Interviewer: What is the target?

Designer: It is a RelE/ParE family toxin from a type II toxin-antitoxin system in Pseudomonadota, possibly just one domain of the protein. The binder is a nanobody. All structures and binding outcomes here are computed, not measured.

Interviewer: Here is the target sequence: MSRVQARLRPAAREDVLSEVRYYRREAGVVVAQRLRDVIQAALEQLEQQPSIGSPNLGATLQVQGLRTWRLDGFPLSIWYFPRGDHLDVVRLVGHRQDAYAVQLLLESDP

And the starting nanobody, numbered sequentially along its chain: QVQLQESGGGLVQPGGSLRLSCAASGTISSFKVAGWYRQAPGKERELVASILSNDRTDYAESVEGRFTISRDNVKNTLYLQMNSLKPEDTAMYYCRDLATNSWGQGTQVTVSS

Here is the predicted structure of the unmutated complex.
Amino acid sequence: MSRVQARLRPAAREDVLSEVRYYRREAGVVVAQRLRDVIQAALEQLEQQPSIGSPNLGATLQVQGLRTWRLDGFPLSIWYFPRGDHLDVVRLVGHRQDAYAVQLLLESDP
Amino acid sequence: QVQLQESGGGLVQPGGSLRLSCAASGTISSFKVAGWYRQAPGKERELVASILSNDRTDYAESVEGRFTISRDNVKNTLYLQMNSLKPEDTAMYYCRDLATNSWGQGTQVTVSS
């Protein structure tokens, strides 16, 4: 099975750092380390099977190719585009964030 | 849609024990990542203990050795055993399921002579 490499956009990288800091403060170092592990495992799974993320939010937002993948045990999802030769990871998004506000951020880089 | 309800709080003398329970309505919550928090009057809410699906735990320094977090996956219930209670433990105690970002309504623990 061919494997593509995940490439995290700067905003996605910042999302990961922010969520890890939040969970370390809110739930302790053990939970924060679990979050790091779950993110890494999810990225590895998506690298091997890029099409397993749900296309449903992309269809709702009319963002072609957008897929989402929910993290095990956390109310967070990876937003990404499979690009054929790599996995374009654009955000790590909480399930209560305004999807249209996050969509606007996909259109701009920091 | 997931509702969490704490019970087991009350008034207790210093040195006493209480066991808090947190029940989830329905079967959606599994407490895969969960914790107990407390808030004393005029203070910020603080983490008391957390637990992972593999039973690794973390405790606030102020309660380590006295409190034990646990969960029963069959009853879908999170517990906090509180021993050797001190007046400083007086607070409203809240459970949280981090997988669903759900909070209970709280149960009062009061430790006074």
């Amino acid at each position: 099975m061919s494997r593509v490499q995940a490439r995290l956009r700067p905003a996605a990288r910042e999302d990961v750092l922010s969520e890890v800091r939040y969970y370390r403060r809110e739930a302790g170092v053990v939970v924060a380390q679990r979050l790091r592990d779950v993110i890494q495992a999810a990225l590895e799974q998506l690298e091997q099977q890029p099409s397993i993320g749900s296309p449903n939010l992309g269809a709702t937002l009319q963002v072609q190719g957008l897929r989402t993948w929910r993290l095990d045990g956390f109310p967070l999802s990876i937003w990404y585009f499979p690009r054929g030769d790599h996995l374009d990871v654009v955000r790590l998004v909480g399930h209560r964030q305004d999807a249209y506000a996050v969509q606007l951020l996909l259109e701009s880089d920091p | 849609q997931v509702q969490l309800q704490e019970s087991g709080g009350g008034l207790v003398q210093p040195g006493g024990s209480l066991r808090l329970s947190c029940a989830a309505s329905g079967t959606i919550s599994s407490f895969k990542v969960a914790g107990w928090y407390r808030q004393a009057p005029g203070k910020e809410r603080e983490l008391v203990a957390s637990i992972l699906s593999n039973d690794r735990t973390d405790y606030a320094e102020s309660v380590e050795g006295r409190f034990t977090i646990s969960r029963d996956n069959v009853k879908n219930t999170l517990y906090l055993q509180m021993n050797s209670l001190k007046p400083e433990d007086t607070a409203m105690y809240y459970c949280r399921d981090l997988a669903t970002n759900s909070w209970g309504q709280g149960t009062q623990v009061t430790v006074s002579s």

Where is the site?

Designer: It spans two helical stretches of the target, one carrying Tyr22, Tyr23, Glu26 and Ala27, the other Val29, Val30, Val31 and Arg34, with Gly28 between them. Target Arg70, the loop from Asp72 to Pro75, and Arg96 complete it.

Interviewer: The first mutation is Ser53Lys in the binder's CDR2, where serine only grazes target Arg34. What happens?

Designer: Computed binding goes down, and no reliable pose emerges. A positive charge beside Arg34 may be awkward in this arrangement.

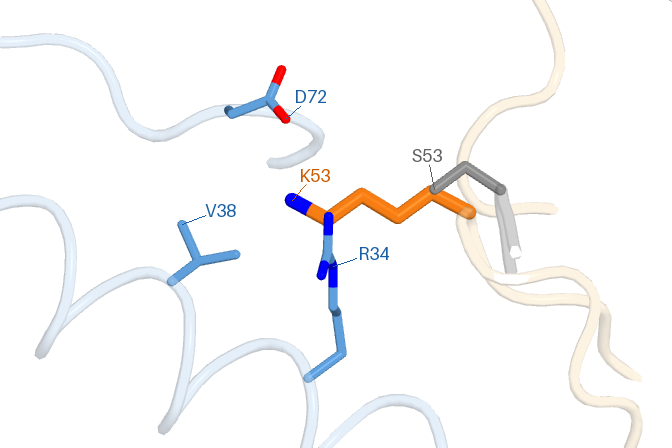
Ser53Lys overlaid on the baseline pose near target Arg34, Val38 and Asp72, with the old side chain gray, the new one orange and target residues blue. Dashes in these pictures mark polar contacts in a single prediction; only those that persist from model to model count as bonds in the text.

Interviewer: What about Ser50Ala with Asp58Lys, both in CDR2?

Designer: Ser50 hydrogen bonds to the target backbone at Ala27. Asp58 does so at Val29 and Val30, and rests against Val30. The pair is disfavored by the calculation, and placement becomes uncertain. Losing those backbone bonds could explain it, though neither mutation can be singled out.

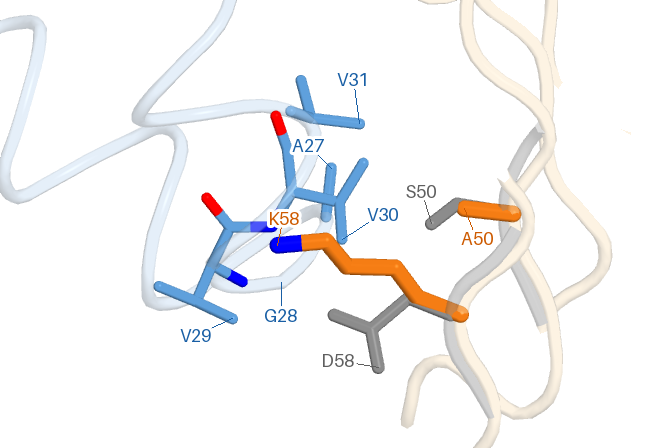
Ser50Ala and Asp58Lys overlaid on the baseline pose beside target Ala27 through Val31.

Interviewer: And Lys32His in CDR1 with Ala99Leu in CDR3?

Designer: Lys32 forms a salt bridge with target Asp72, while Ala99 lies against target Gly73 and bonds to target Arg70 through its backbone. Predicted binding is reduced, with no dependable pose. Mostly neutral histidine may lose the bridge, and leucine may crowd the loop.

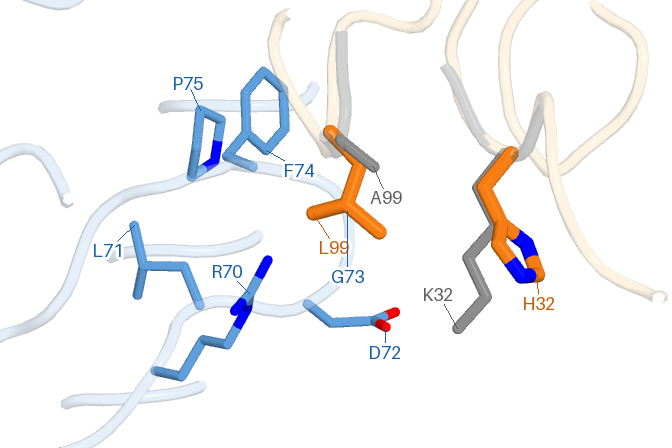
Lys32His and Ala99Leu overlaid on the baseline pose near target Arg70 through Pro75.

Interviewer: Binder Arg96, in CDR3, makes a salt bridge with target Glu26. How does Arg96Trp fare?

Designer: It is expected to hurt, and the binder has no clear placement. Tryptophan presumably leaves Glu26 without its charged partner.

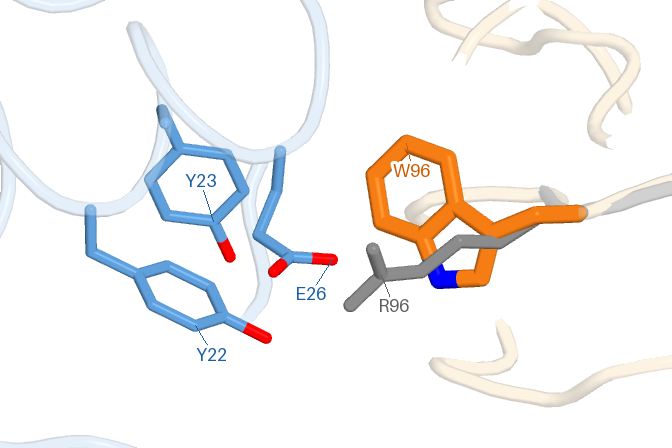
Arg96Trp overlaid on the baseline pose near target Tyr22, Tyr23 and Glu26.

Interviewer: Ser50Arg replaces the serine bonded to target Ala27. What does that do?

Designer: It is predicted to diminish binding, leaving the pose unresolved. Arginine is probably too long for a spot so near the target backbone.

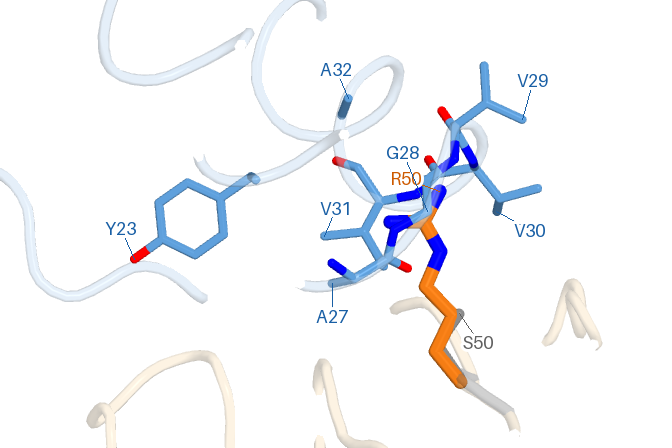
Ser50Arg overlaid on the baseline pose near target Tyr23 and Ala27 through Ala32.

Interviewer: How about Thr57Lys, at a CDR2 threonine that just brushes target Val30?

Designer: Predicted binding is improved, and this becomes the baseline. Lys57 makes no lasting target contact, although binder Arg56 now leans on target Arg34. The contacts don't really explain the gain.

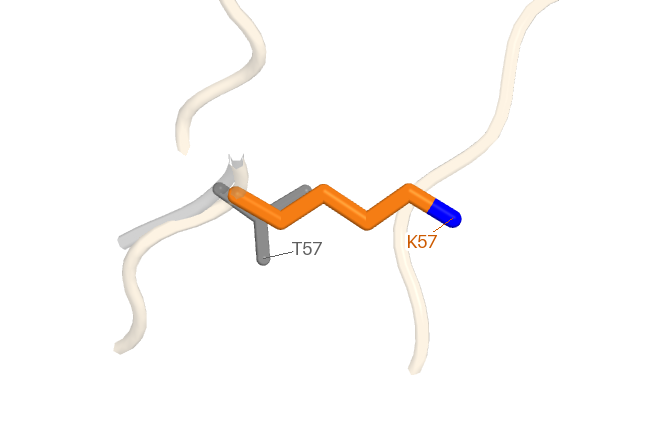
Thr57Lys, with the previous binder laid onto the new pose and no target residue close enough to draw.

Interviewer: What does Ala99Leu do alone?

Designer: In this baseline, the backbone of Ala99 hydrogen bonds to the target's Arg96. Computed binding drops sharply, with no trustworthy pose. Leucine could keep that backbone bond in principle, so its bulk is the likelier problem.

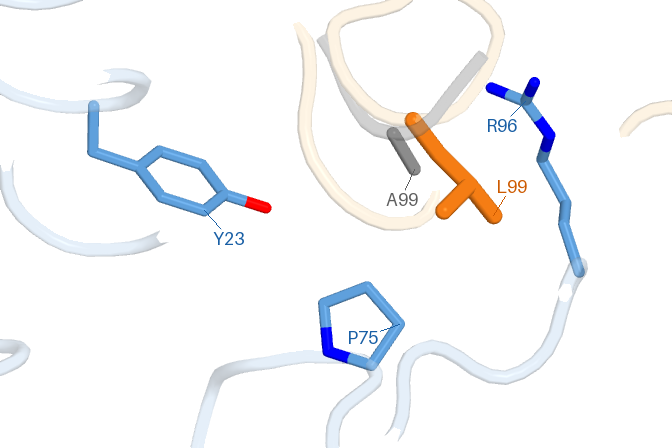
Ala99Leu near target Tyr23, Pro75 and Arg96.

Interviewer: And Asn54His in CDR2 together with Arg96Phe?

Designer: Asn54 hydrogen bonds to target Asp72 and touches both it and Gly73. Binder Arg96 lies against target Glu26 and pairs with its charge. The design is strongly disfavored by the calculation and cannot be placed reliably. Phenylalanine cannot make the salt bridge, but histidine may share the blame.

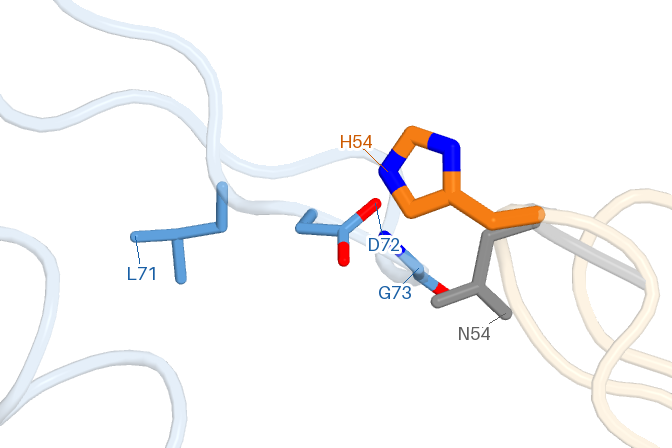
Asn54His overlaid on the baseline pose near target Leu71, Asp72 and Gly73.

Interviewer: What comes of Leu52Val with Arg56Glu, both in CDR2?

Designer: Leu52 currently sits against target Gly73 and Phe74, and Arg56 presses on the like-charged target Arg34. Computed binding goes up substantially, making this the baseline. The pose shifts: Val52 nestles against target Val30, Val31 and Arg34, while Glu56 only skims Val30.

Binder Lys32 regains its bridge to target Asp72, binder Val33 trades target Tyr23 for Val31 and Gly73, and binder Ser53 loses its bonds to Gly73. Relieved repulsion and a better-fitting valine are both plausible causes.

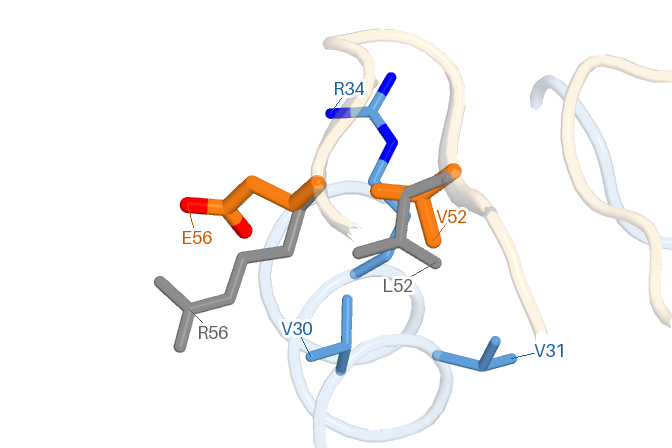
Leu52Val and Arg56Glu near target Val30, Val31 and Arg34, with the previous binder laid onto the new pose.

Interviewer: Ser50 and Asp58 still have their original contacts along target Ala27 to Val30. What about Ser50Thr with Asp58Tyr?

Designer: Predicted binding is essentially unchanged, so the baseline stays. Thr50 keeps the bond to Ala27 and adds contact with Ala27 and Val31. Tyr58 covers target Gly28, Val29 and Val30, perhaps making up for aspartate's lost hydrogen bonds.

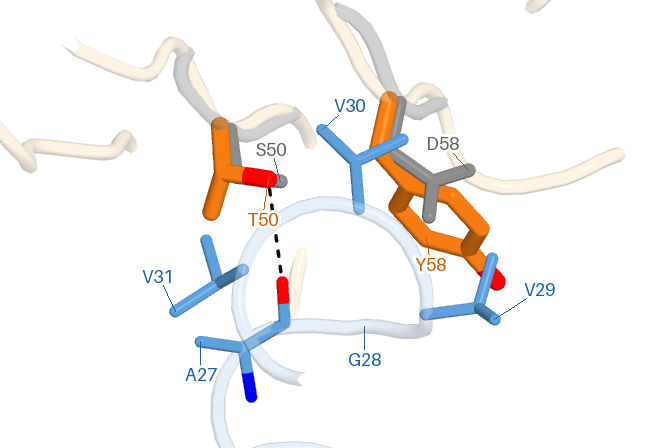
Ser50Thr and Asp58Tyr beside target Ala27 through Val31.

Interviewer: And Lys32Arg, at the salt bridge to target Asp72?

Designer: Computed binding holds about level, and lysine stays. Arginine keeps the bridge but also approaches target Arg34, and that repulsion may cancel any benefit.

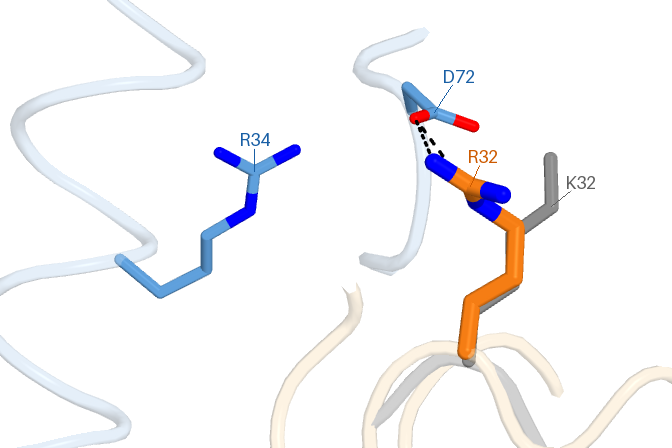
Lys32Arg near target Arg34 and Asp72.

Interviewer: How does Ser53Ala fare alongside Leu98Lys in CDR3?

Designer: Ser53 now hydrogen bonds to target Arg34, and Leu98 rests on target Tyr23 and Ala27. The pair is predicted to diminish binding greatly, and no convincing pose remains. One mutation removes a hydroxyl and the other puts charge on a hydrophobic patch, so either could be responsible.

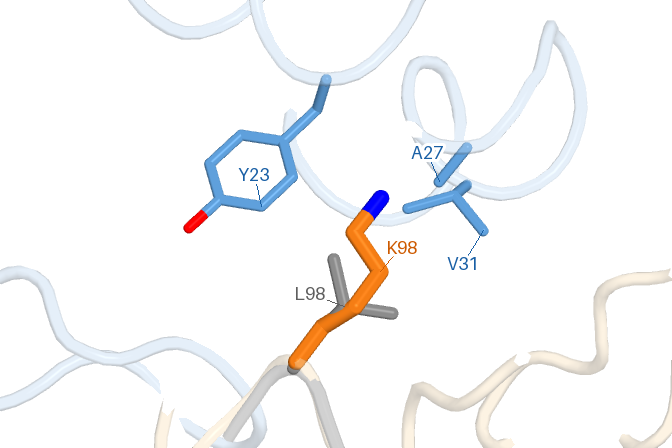
Leu98Lys overlaid on the baseline pose near target Tyr23, Ala27 and Val31.

Interviewer: What does Ser53Lys do now that the serine is bonded to target Arg34?

Designer: The calculation finds little difference this time, and serine stays. Lys53 lies against Arg34, like charge by like charge, but also bridges to target Asp72. That attraction may compensate here in a way the starting design doesn't allow.

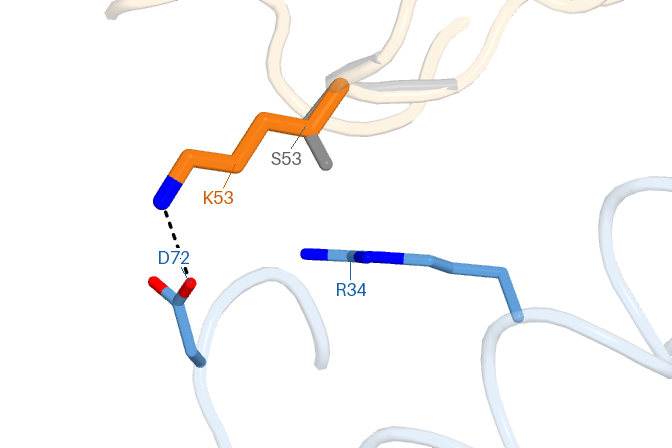
Ser53Lys near target Arg34 and Asp72.

Interviewer: And Ser50Asp with Ser53Asn, replacing the serines bonded to target Ala27 and Arg34?

Designer: Predicted binding is much reduced, with the pose left in doubt. Aspartate normally cannot donate a hydrogen bond to a backbone carbonyl and is costly to bury, though asparagine may also contribute.

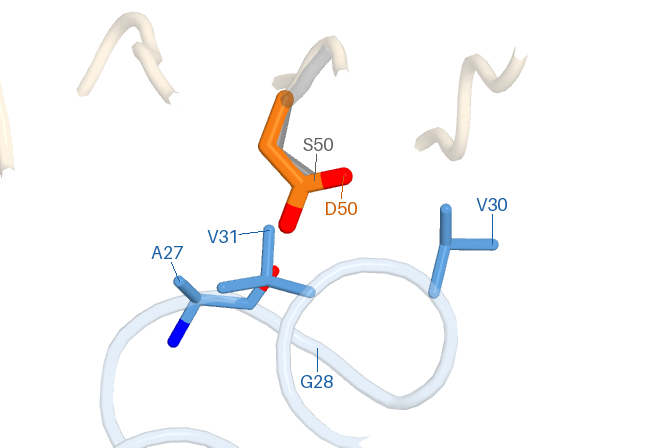
Ser50Asp overlaid on the baseline pose near target Ala27, Gly28, Val30 and Val31.

Interviewer: What about Asp58Phe with Asn101Asp in CDR3?

Designer: Asp58 bonds to the target backbone at Val29 and Val30 and touches Val30, while Asn101 hardly reaches the target's Arg96. Together the mutations are predicted to boost binding, and both enter the baseline. Phe58 spreads over target Gly28, Val29 and Val30, and Asp101 forms a salt bridge with target Arg96. Both suit their surroundings, but their shares can't be separated.

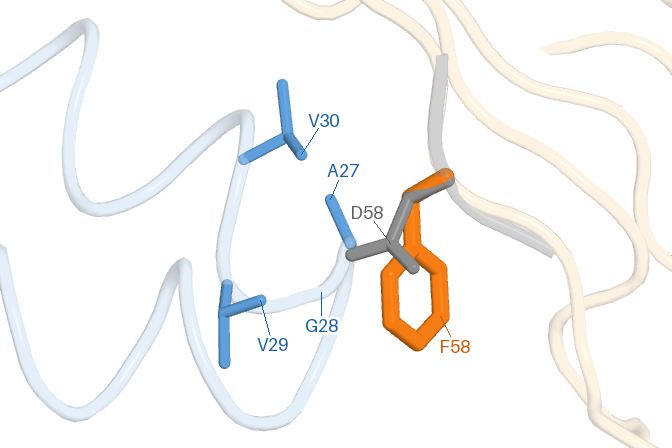
Asp58Phe beside target Ala27 through Val30.

Interviewer: How do Val52Tyr and Leu98Asn do together?

Designer: Val52 contacts target Val30, Val31 and Arg34, and Leu98 contacts target Tyr23. The combination is expected to hurt badly and yields no credible pose. Tyrosine may be too large for its niche, and asparagine too polar to replace leucine against the ring.

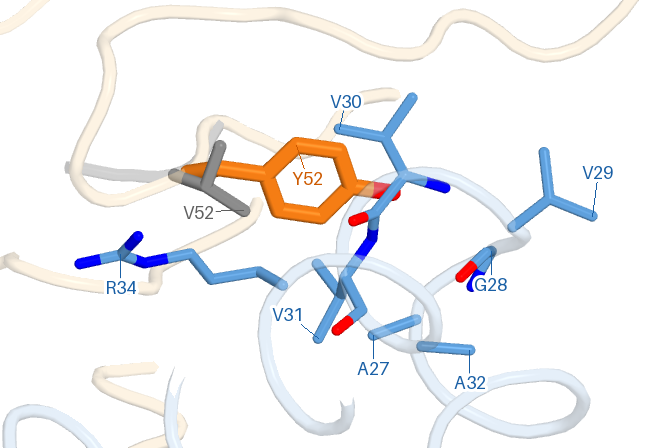
Val52Tyr overlaid on the baseline pose near target Ala27 through Ala32 and Arg34.

Interviewer: And Arg96Val, where the binder's arginine bridges to target Glu26 and hydrogen bonds to target Tyr22?

Designer: Computed binding goes down, so arginine stays. Valine makes no consistent target contact. As with tryptophan and phenylalanine, the missing charge is a likely cause.

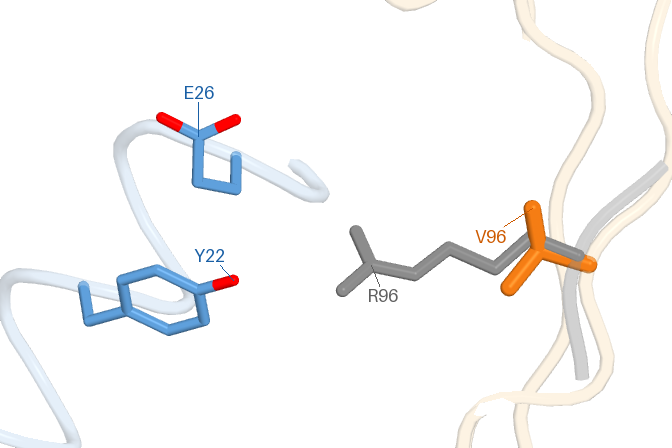
Arg96Val near target Tyr22 and Glu26.

Interviewer: Which design comes out best overall?

Designer: The one carrying Leu52Val, Arg56Glu, Thr57Lys, Asp58Phe and Asn101Asp. Its predicted binding is much improved over the start, though confidence in the modelled interface is only moderate.

Its sequence is: QVQLQESGGGLVQPGGSLRLSCAASGTISSFKVAGWYRQAPGKERELVASIVSNDEKFYAESVEGRFTISRDNVKNTLYLQMNSLKPEDTAMYYCRDLATDSWGQGTQVTVSS

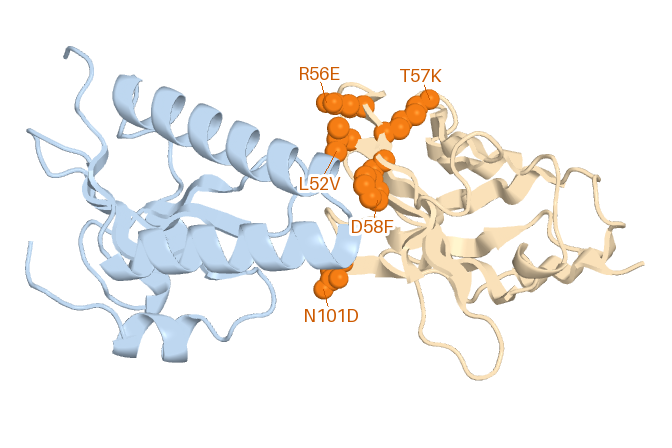
The final complex, with the target pale blue, the binder pale orange and side chains that differ from the start as orange spheres.

Interviewer: So what does this target want from a binder?

Designer: The predictions favor a hydrophobic core edged by matched charges. Binder Val33, Val52 and Phe58 cover the target's Gly28 to Val31 stretch, with Val33 also reaching Gly73 and Phe74, and binder Leu98 rests on target Tyr23. Around them, binder Arg96 pairs with target Glu26, Lys32 or an arginine with target Asp72, and Asp101 with target Arg96.

They also favor a small hydroxyl side chain at binder position 50, bonded to target Ala27, and a small residue at 99. Binder Ser53 bonds to target Arg34, while framework Tyr37 and Leu47 hold target Glu26 and Ala27.

The calculations argue against removing the charge at binder position 96, adding bulk at 50 or 99, and placing uncompensated positive charge beside target Arg34. More tentatively, since the evidence comes from paired mutations, they disfavor a large ring at 52 and polar side chains at 98.